Mutations in a nanobody designed against an MxaD family protein

The starting design is a nanobody (VHH) of 125 residues, modelled against an MxaD family protein from Gammaproteobacteria, of which the sequence shown may be a single domain. It sits with its long CDR3 across a target helix and the neighbouring loops, while CDR1 and CDR2 meet the beginning of that helix. Every structure and outcome here is computed, and none draws on a binding measurement.

Target sequence: MKKIRIEKQIKCSADSLWELFADVTRSDWVPFANEIVLENNVRTFKMDGVGEIKEKIIEKDQANKSLTYSVIKSPAPLNHHLAKVTVLEDNNFSKLVWTSEVEPDEFEKLISDGMKSSIEMIKKILE

Starting design: QVQLVESGGGVVQPGRSLRLSCAASGSISSLHVAGWYRQAPGKQRELVASIIIEDGKINYADSVKGRFTISRDNSKNTMYLQMNSLKPEDTAVYYCYAVLEYKLSEGFTMYLFYWGQGTQVTVSS

Backbone model:
């Protein structure tokens, strides 16, 4: 199992960053993704070149601005995936803390690169 | 586009060997990961063997360690799975797969997934 942790300042208010993640069907910040459909706390979308992905929303904590989710279906046959986004205030800006657990190890780079690409898109949208 | 075609499956007795081949058509110069998965009836796909191209790291499922060997012949764009000491529990459809990595502008990376159509391996007396 591999563990990924990315911490990044985003030059927007913490409320704006949190609203982006709290809307679990918002897809404009997910590179290559099509429309996200939510059913029974499972969001489903397709990513160009990759295929269909299903993610279970495990916990959405409005007070602490955190979202916990897990990929439960993907073209990459993951044995385990657990991710958490936490939005913190950083003076007048925000700090994104994004963690993932990935198994098997061969998919760590794919997950990490996806997280990094999403951060670049988030910055384009909110900064 | 990349197409993957498996061959070498069949029906064999326990203790015998088979060699699976996975031939790629199209360009695989951006290859990131290649390997084999298998799916037995009523079960999810499971990793059998994989190669991470960047560092050459090879992974095997515990159930096949010491019996199966993955290898590549770059001159033929072909990957192999040598399966020795076959057991009835190795009965499955075997799929080769490839993941290509394309680095795009501004830090974006695109991954493309390709799967073969599968080849049946049946181990029975």
């Amino acid at each position: 199992m591999k563990k990924i942790r990315i911490e990044k300042q985003i030059k927007c208010s913490a409320d704006s960053l949190w609203e982006l993640f709290a809307d679990v069907t918002r897809s404009d910040w997910v590179p290559f993704a099509n429309e996200i459909v939510l059913e029974n706390n499972v969001r489903t979308f397709k990513m160009d070149g990759v295929g269909e992905i299903k993610e279970k929303i495990i916990e959405k904590d409005q007070a602490n601005k955190s979202l916990t989710y897990s990929v439960i279906k993907s073209p990459a046959p993951l044995n385990h995936h657990l991710a958490k986004v936490t939005v913190l205030e950083d003076n007048n800006f925000s700090k994104l803390v994004w963690t993932s657990e990935v198994e098997p190890d061969e998919f760590e780079k794919l997950i990490s690169d996806g997280m990094k690409s999403s951060i670049e898109m988030i910055k384009k949208i909110l900064e | 586009q990349v197409q993957l075609v498996e061959s070498g499956g069949g029906v064999v007795q326990p203790g015998r060997s088979l060699r699976l081949s996975c031939a790629a058509s199209g360009s695989i110069s951006s290859l990131h990961v290649a390997g084999w998965y298998r799916q037995a009836p009523g079960k999810q796909r499971e990793l059998v063997a994989s190669i991470i191209i960047e560092d050459g790291k090879i992974n095997y499922a515990d159930s096949v360690k010491g019996r199966f060997t993955i290898s590549r012949d770059n001159s033929k764009n072909t990957m192999y799975l040598q399966m020795n000491s076959l057991k009835p529990e190795d009965t499955a459809v075997y799929y080769c797969y490839a993941v290509l990595e394309y680095k795009l502008s501004e830090g974006f990376t695109m991954y493309l997934f390709y799967w073969g159509q599968g080849t049946q391996v049946t181990v029975s007396s």

Residues are numbered sequentially along each chain, without an antibody numbering scheme. The binder's His32 (CDR1) rests against the target's Lys109, and its Ser50 and Ile52 (CDR2) meet the target's Glu106. In CDR3, Glu101, Phe108, Thr109 and Tyr111 line the helical surface from the target's Lys109 to Met121. The binder's Leu104 and Met110 touch the target's Phe32, while its Leu112 and Phe113 lie beside the target's Gly49. All mutations are in the binder, and each round starts from the best design so far.

1. The first round makes F113R in CDR3. Phe113 lies against the target's Val50, Pro75, Ala76 and Leu110, and its backbone hydrogen-bonds to that of the target's Gly49. After F113R, the predicted affinity for the target is far lower. The variant cannot be placed reliably on the target, probably because these nonpolar neighbours offer nothing to compensate for burying a charge. Phe113 stays.

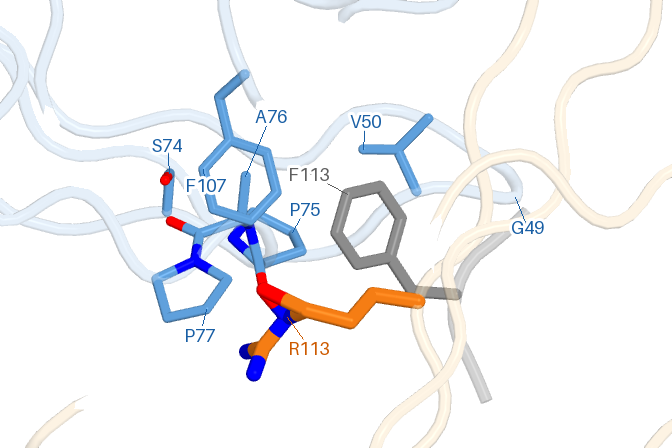
F113R is shown near the target's Val50, Pro75 and Ala76, with the old side chain gray, the new one orange and target residues blue. Dashes in these pictures mark polar contacts in a single prediction; the text goes by what most predictions agree on, which may be fewer bonds.

2. The binder is changed by F113Y, which adds a hydroxyl to the ring lying among the target's Val50, Pro75, Ala76 and Leu110. What follows in the prediction is a severe impairment of binding. No dependable binding arrangement emerges. The site may lack either the room or a hydrogen-bonding partner for the hydroxyl, and the mutation is dropped.

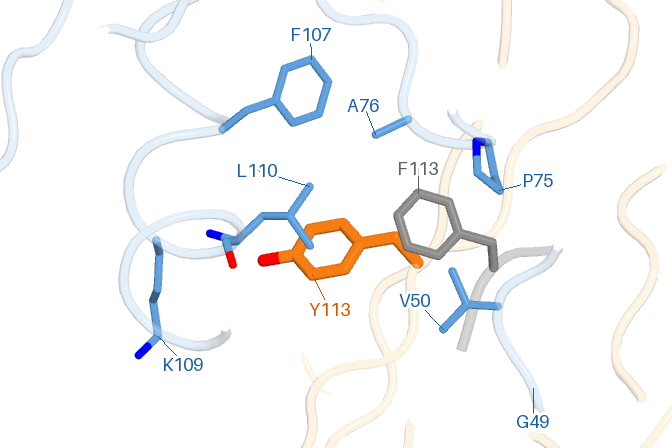
F113Y is shown with the target's Val50, Pro75, Ala76 and Leu110.

3. Y111D replaces a CDR3 tyrosine that hydrogen-bonds to the target's Lys109 and Asp113 and leans on its Leu110 and Asp113. Versus the best design so far, Y111D is predicted to bind worse. Asp111 still touches the target's Leu110, but loses the hydrogen bonds and brings a negative charge close to the target's Asp113. Repulsion and the loss of the broad ring are both plausible causes. Tyr111 is retained.

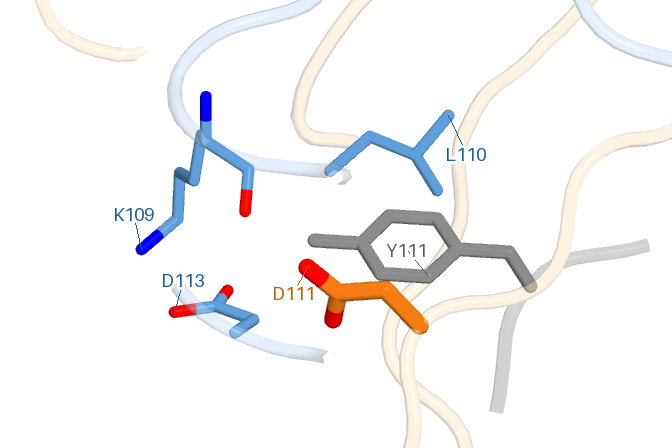
Y111D is shown beside the target's Lys109, Leu110 and Asp113.

4. This round combines Y111F and L112M in CDR3. The first removes the hydroxyl from the tyrosine bonded to the target's Lys109 and Asp113, and the second replaces a leucine resting on the target's Gly49. Taken together, they appear to leave predicted binding about where it was. Phe111 remains against the target's Leu110 and Asp113 without the hydrogen bonds, and Met112 still meets Gly49. The ring may therefore matter more than its hydroxyl, although the two mutations could be offsetting each other. Neither is carried forward.

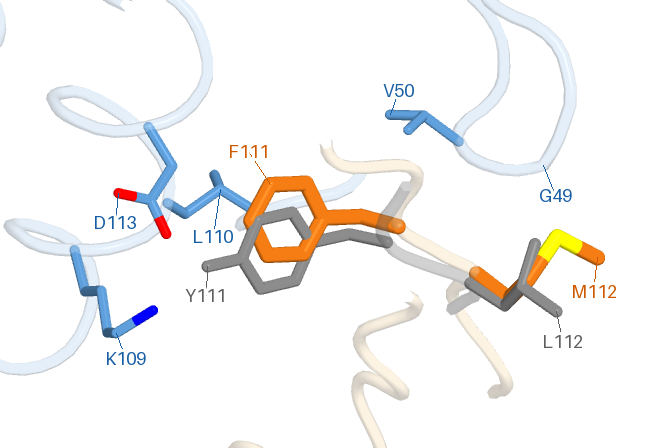
Y111F and L112M are shown with the target's Gly49, Lys109, Leu110 and Asp113.

5. S50A removes the hydroxyl through which CDR2 hydrogen-bonds to the target's Glu106. With S50A installed, the nanobody is expected to be an inferior binder. Ala50 touches the glutamate but cannot donate a side-chain hydrogen bond, and the backbone bond between the binder's Phe113 and the target's Gly49 also disappears. The serine may help to set the position of the whole binder, and it stays.

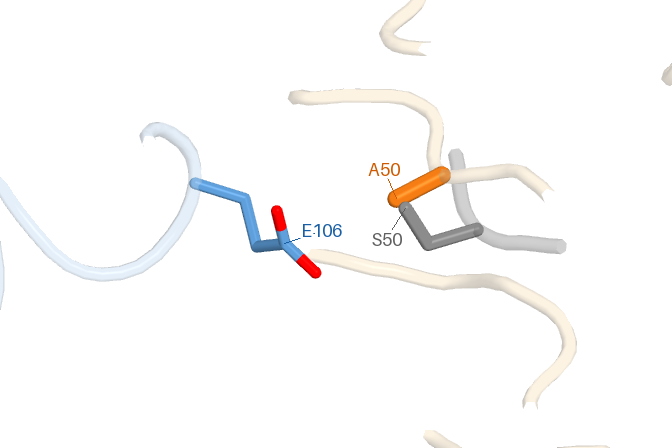
S50A is shown next to the target's Glu106.

6. Y111L puts a branched aliphatic side chain in place of the tyrosine that contacts the target's Lys109, Leu110 and Asp113. In the Y111L variant, modelled recognition of the target is far poorer than in the best design so far. Its placement on the target is uncertain. Since phenylalanine was tolerated in round 4, a flat aromatic ring seems to supply something that hydrophobicity alone does not. The mutation is discarded.

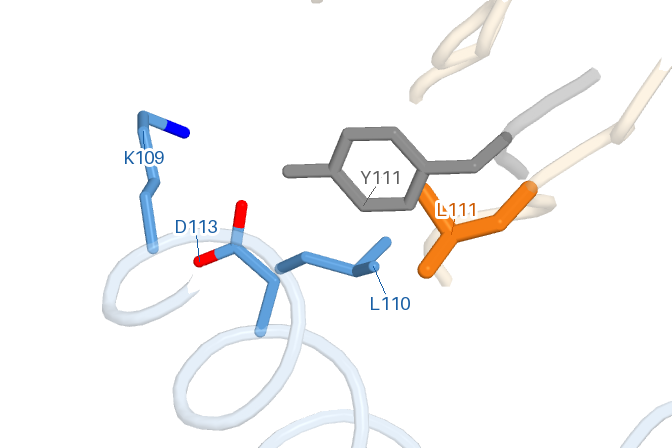
Y111L is shown with the target's Lys109, Leu110 and Asp113.

7. L112F introduces a ring at the CDR3 position that rests on the target's Gly49. After L112F, the computed affinity is higher. Phe112 touches the same glycine, and the binder's neighbouring Phe113 gains a contact with the target's Phe107. A small adjustment of the loop could be responsible, but the contacts at position 112 itself do not explain the gain. This variant becomes the best design so far.

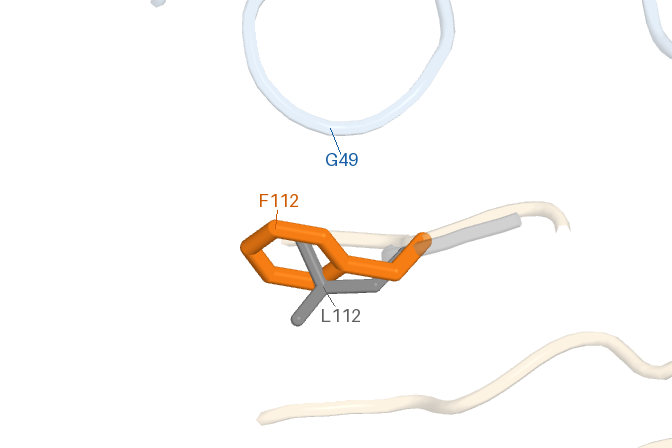
L112F is shown beside the target's Gly49.

8. The binder is changed by L104V, shortening a CDR3 side chain that lies against the target's Phe32. The predicted result is essentially no net effect on binding. Val104 only grazes Phe32. Elsewhere, the binder's Tyr111 gains a hydrogen bond to the target's Lys109, and its Lys103 moves away from that like charge, but the binder's Glu106 loses a salt bridge to the target's Lys124. These shifts may roughly cancel. Leu104 is kept.

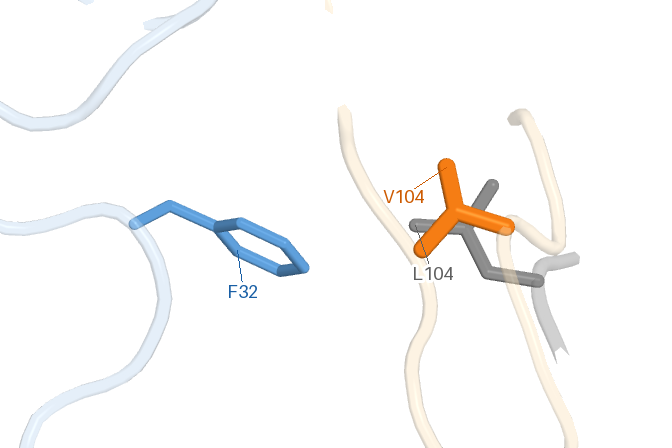
L104V is shown next to the target's Phe32.

9. F113E places an acid where the binder's phenylalanine touches the target's Val50, Pro75, Ala76, Phe107 and Leu110. Versus the best design so far, F113E is predicted to bind far worse. The model finds no trustworthy position for the variant. Charges of both signs have now fared badly here, which suggests that the difficulty lies in removing a charged group from water. Phe113 remains.

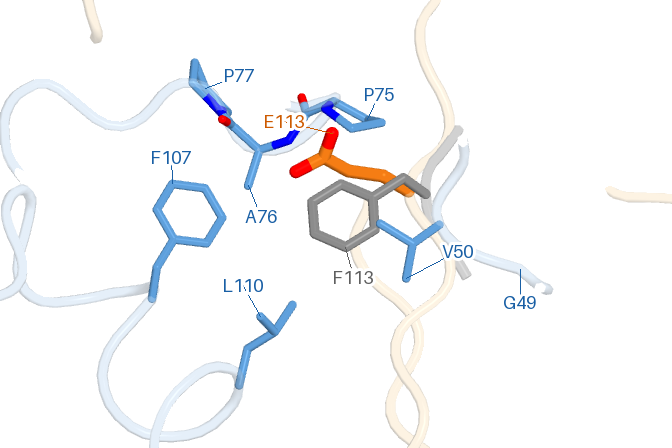
F113E is shown near the target's Val50, Pro75, Ala76, Phe107 and Leu110, with the variant laid onto the earlier design's pose.

10. This round pairs E54Q in CDR2 with E101W in CDR3. Glu54 only brushes the target's Lys109, whereas Glu101 forms a salt bridge with it while sitting near the like charge of the target's Asp113. On the computed evidence, the pair is a large loss for binding. No reliable complex is obtained. A bulky, uncharged indole may sit poorly between two charged target residues, but its effect cannot be separated from that of E54Q. Both mutations are dropped.

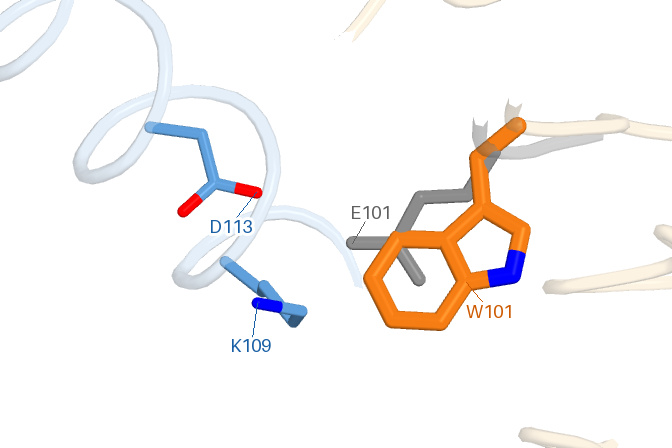
E101W is shown with the target's Lys109 and Asp113.

11. S50N is combined with E101W, altering both the serine bonded to the target's Glu106 and the glutamate paired with the target's Lys109. With these installed, the nanobody is predicted to be a much inferior binder. Its position on the target is unresolved. Tryptophan is common to this round and the previous one, which casts suspicion on it, but it is never tested alone, and asparagine could also disturb the bond to Glu106. Neither mutation is kept.

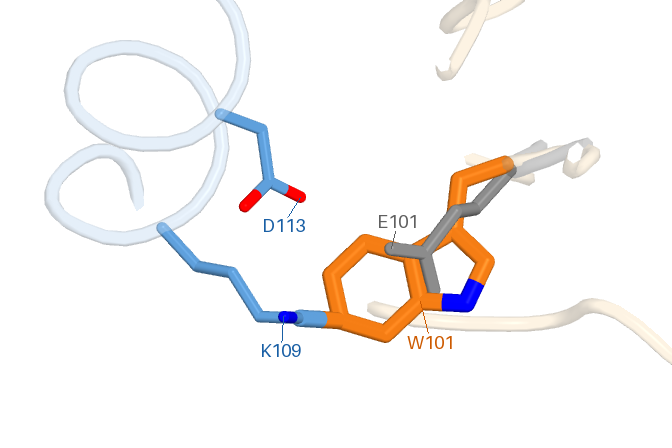
E101W is shown beside the target's Lys109 and Asp113.

12. F113Y is now made in the design carrying Phe112, where the ring at 113 touches the target's Phe107 as well as Val50, Pro75, Ala76 and Leu110. In this variant, predicted recognition is far poorer than in the best design so far. As in round 2, no convincing arrangement is found. The repetition supports the inference that this site does not accommodate an added hydroxyl, and the mutation is set aside.

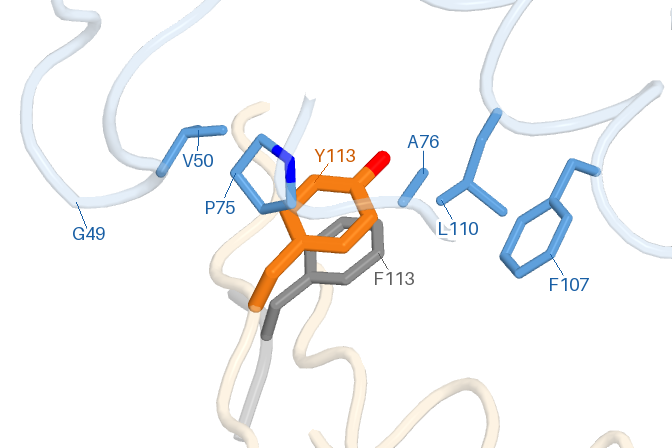
F113Y is shown among the target's Val50, Pro75, Ala76, Phe107 and Leu110.

13. Y97H replaces a tyrosine at the base of CDR3 that hydrogen-bonds to the target's Glu106. After Y97H, the predicted affinity is much lower. The variant cannot be docked with any certainty. Histidine can donate a hydrogen bond, but it is shorter than tyrosine and may not reach the carboxylate. Tyr97 stays.

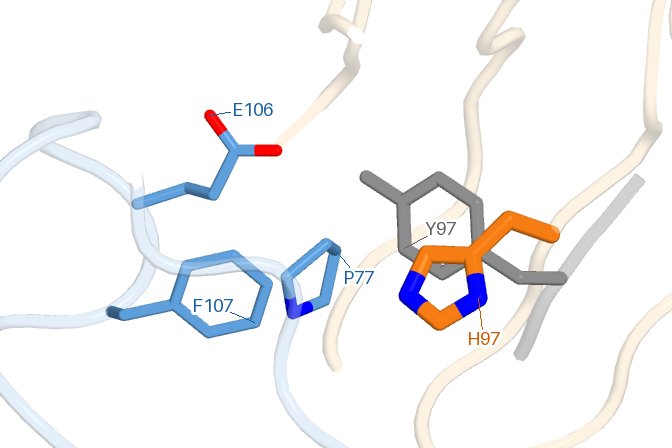
Y97H is shown with the target's Pro77, Glu106 and Phe107.

14. The binder is changed by F108N, at a CDR3 ring that covers the target's Pro31, Ser117, Glu120 and Met121. What follows is a large impairment of predicted binding. Asn108 makes only glancing contact with Ser117 and Glu120, and the backbone of the binder's Thr109 loses its hydrogen bond to Ser117. The binder's Tyr111 gains a bond to the target's Lys109, apparently too little to compensate. The phenylalanine probably anchors this part of the loop, and it is retained.

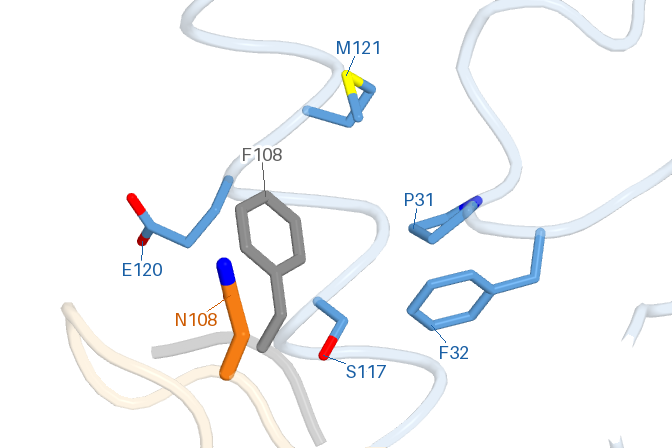
F108N is shown near the target's Pro31, Ser117, Glu120 and Met121.

15. M110K introduces a positive charge at a CDR3 position that lies against the target's Phe32 and Asp48. Versus the best design so far, M110K is predicted to bind better. Lys110 keeps both contacts and adds a salt bridge with Asp48. Lysine probably suits this mixed surface because its hydrocarbon stem can stand in for methionine while its amine pairs with the acid. The mutation is carried forward.

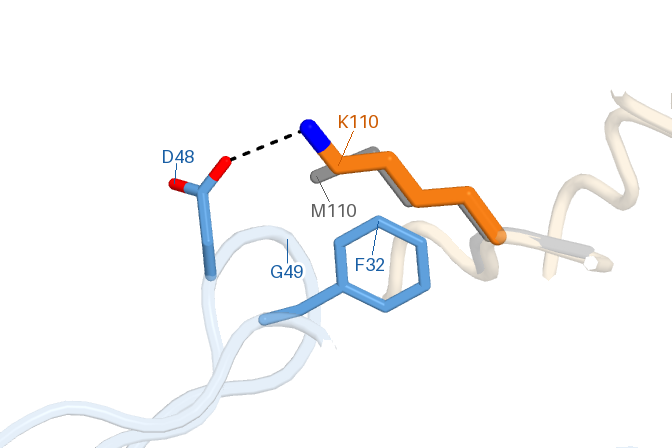
M110K is shown with the target's Phe32, Asp48 and Gly49.

16. E101R reverses the charge of the CDR3 residue that pairs with the target's Lys109 and sits close to the target's Asp113. As modelled, E101R is a gain for binding. Arg101 forms a salt bridge with Asp113 and lies along Lys109 despite their like charges, and the binder's Tyr111 gains a hydrogen bond to the backbone of that lysine. Both glutamate and arginine meet one attraction and one repulsion here, so the advantage may come from arginine's longer reach and added packing. Arg101 joins the best design so far.

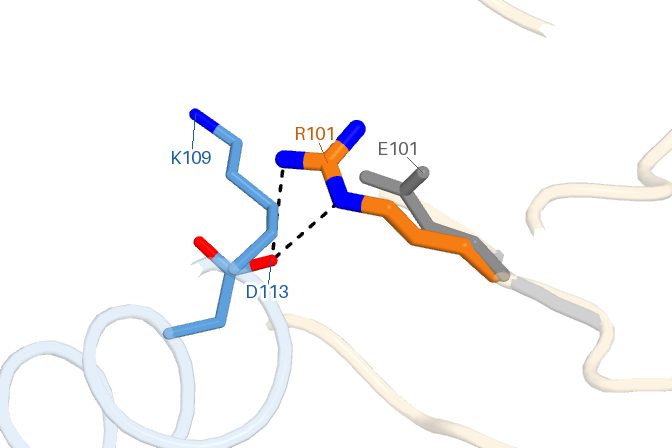
E101R is shown beside the target's Lys109 and Asp113.

17. V99L and F113L are made together in CDR3. Val99 scarcely reaches the target's Phe107, while Phe113 now touches the target's Val50, Pro75 and Ala76 and retains its backbone bond to Gly49. With both installed, the nanobody is expected to be a superior binder. Leu99 settles against Phe107, as does the binder's Tyr97. Leu113 gives up Val50 but keeps its other contacts. In the framework, Trp115 trades packing against the target's Pro75 for a hydrogen bond to its backbone and a contact with Pro77, while Leu47 loses contact with the target's Pro104. The larger residue at 99 and the smaller one at 113 may together allow a closer fit, though neither can be credited alone. Both are carried forward.

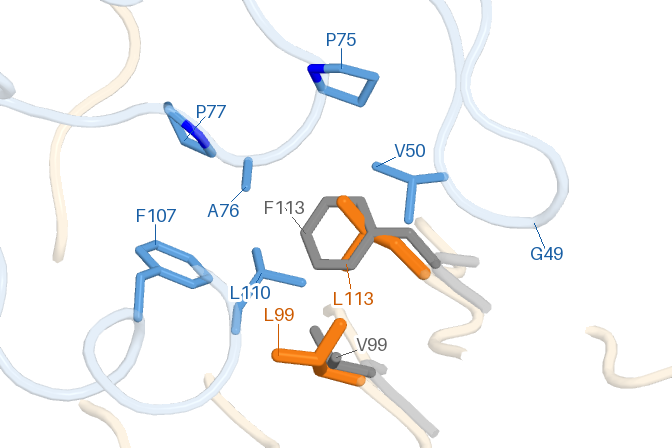
V99L and F113L are shown with the target's Gly49, Val50, Pro75, Ala76 and Phe107.

18. F112G removes the side chain that rests on the target's Gly49. In the F112G variant, computed recognition is about equal to that of the best design so far. Gly112 retains only a faint contact with Gly49. The ring thus seems dispensable in this background, which argues against direct packing as a simple explanation for round 7. Phe112 is kept.

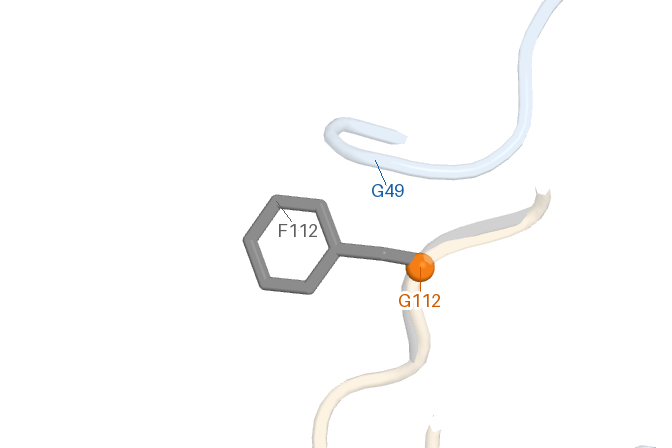
F112G is shown next to the target's Gly49.

The overall best design is that of round 17, carrying V99L, E101R, M110K, L112F and F113L, all in CDR3. It is predicted to bind far better than the starting design, and its interface is modelled with confidence.

Final design: QVQLVESGGGVVQPGRSLRLSCAASGSISSLHVAGWYRQAPGKQRELVASIIIEDGKINYADSVKGRFTISRDNSKNTMYLQMNSLKPEDTAVYYCYALLRYKLSEGFTKYFLYWGQGTQVTVSS

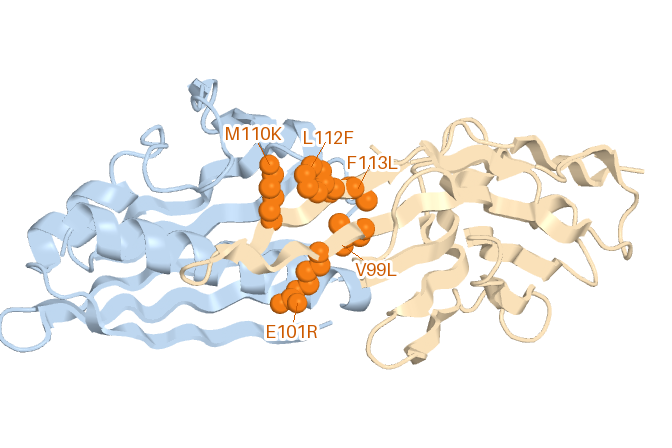
The whole final complex is shown with the target pale blue, the binder pale orange and the side chains that differ from the start as orange spheres.

The predictions favor a binder that covers this target's nonpolar patches and answers its acidic residues. Binder position 113, whose backbone bonds to the target's Gly49, calls for a nonpolar side chain against the target's Pro75 and Ala76: phenylalanine, or leucine when accompanied by Leu99 against the target's Phe107. Aromatic rings are favored at binder position 108, over the target's Pro31 and Met121, and at 111, over the target's Leu110 and Asp113. The target's Glu106 is best served by the hydroxyls of the binder's Ser50 and Tyr97, its Asp48 by lysine at 110, and its Asp113 by arginine at 101. Binder positions 104 and 112 appear more forgiving.

The predictions disfavor a charge or a tyrosine at binder position 113, aspartate or leucine at 111, asparagine at 108, alanine at 50 and histidine at 97. Tryptophan at 101 is also suspect, although it is seen only alongside other mutations.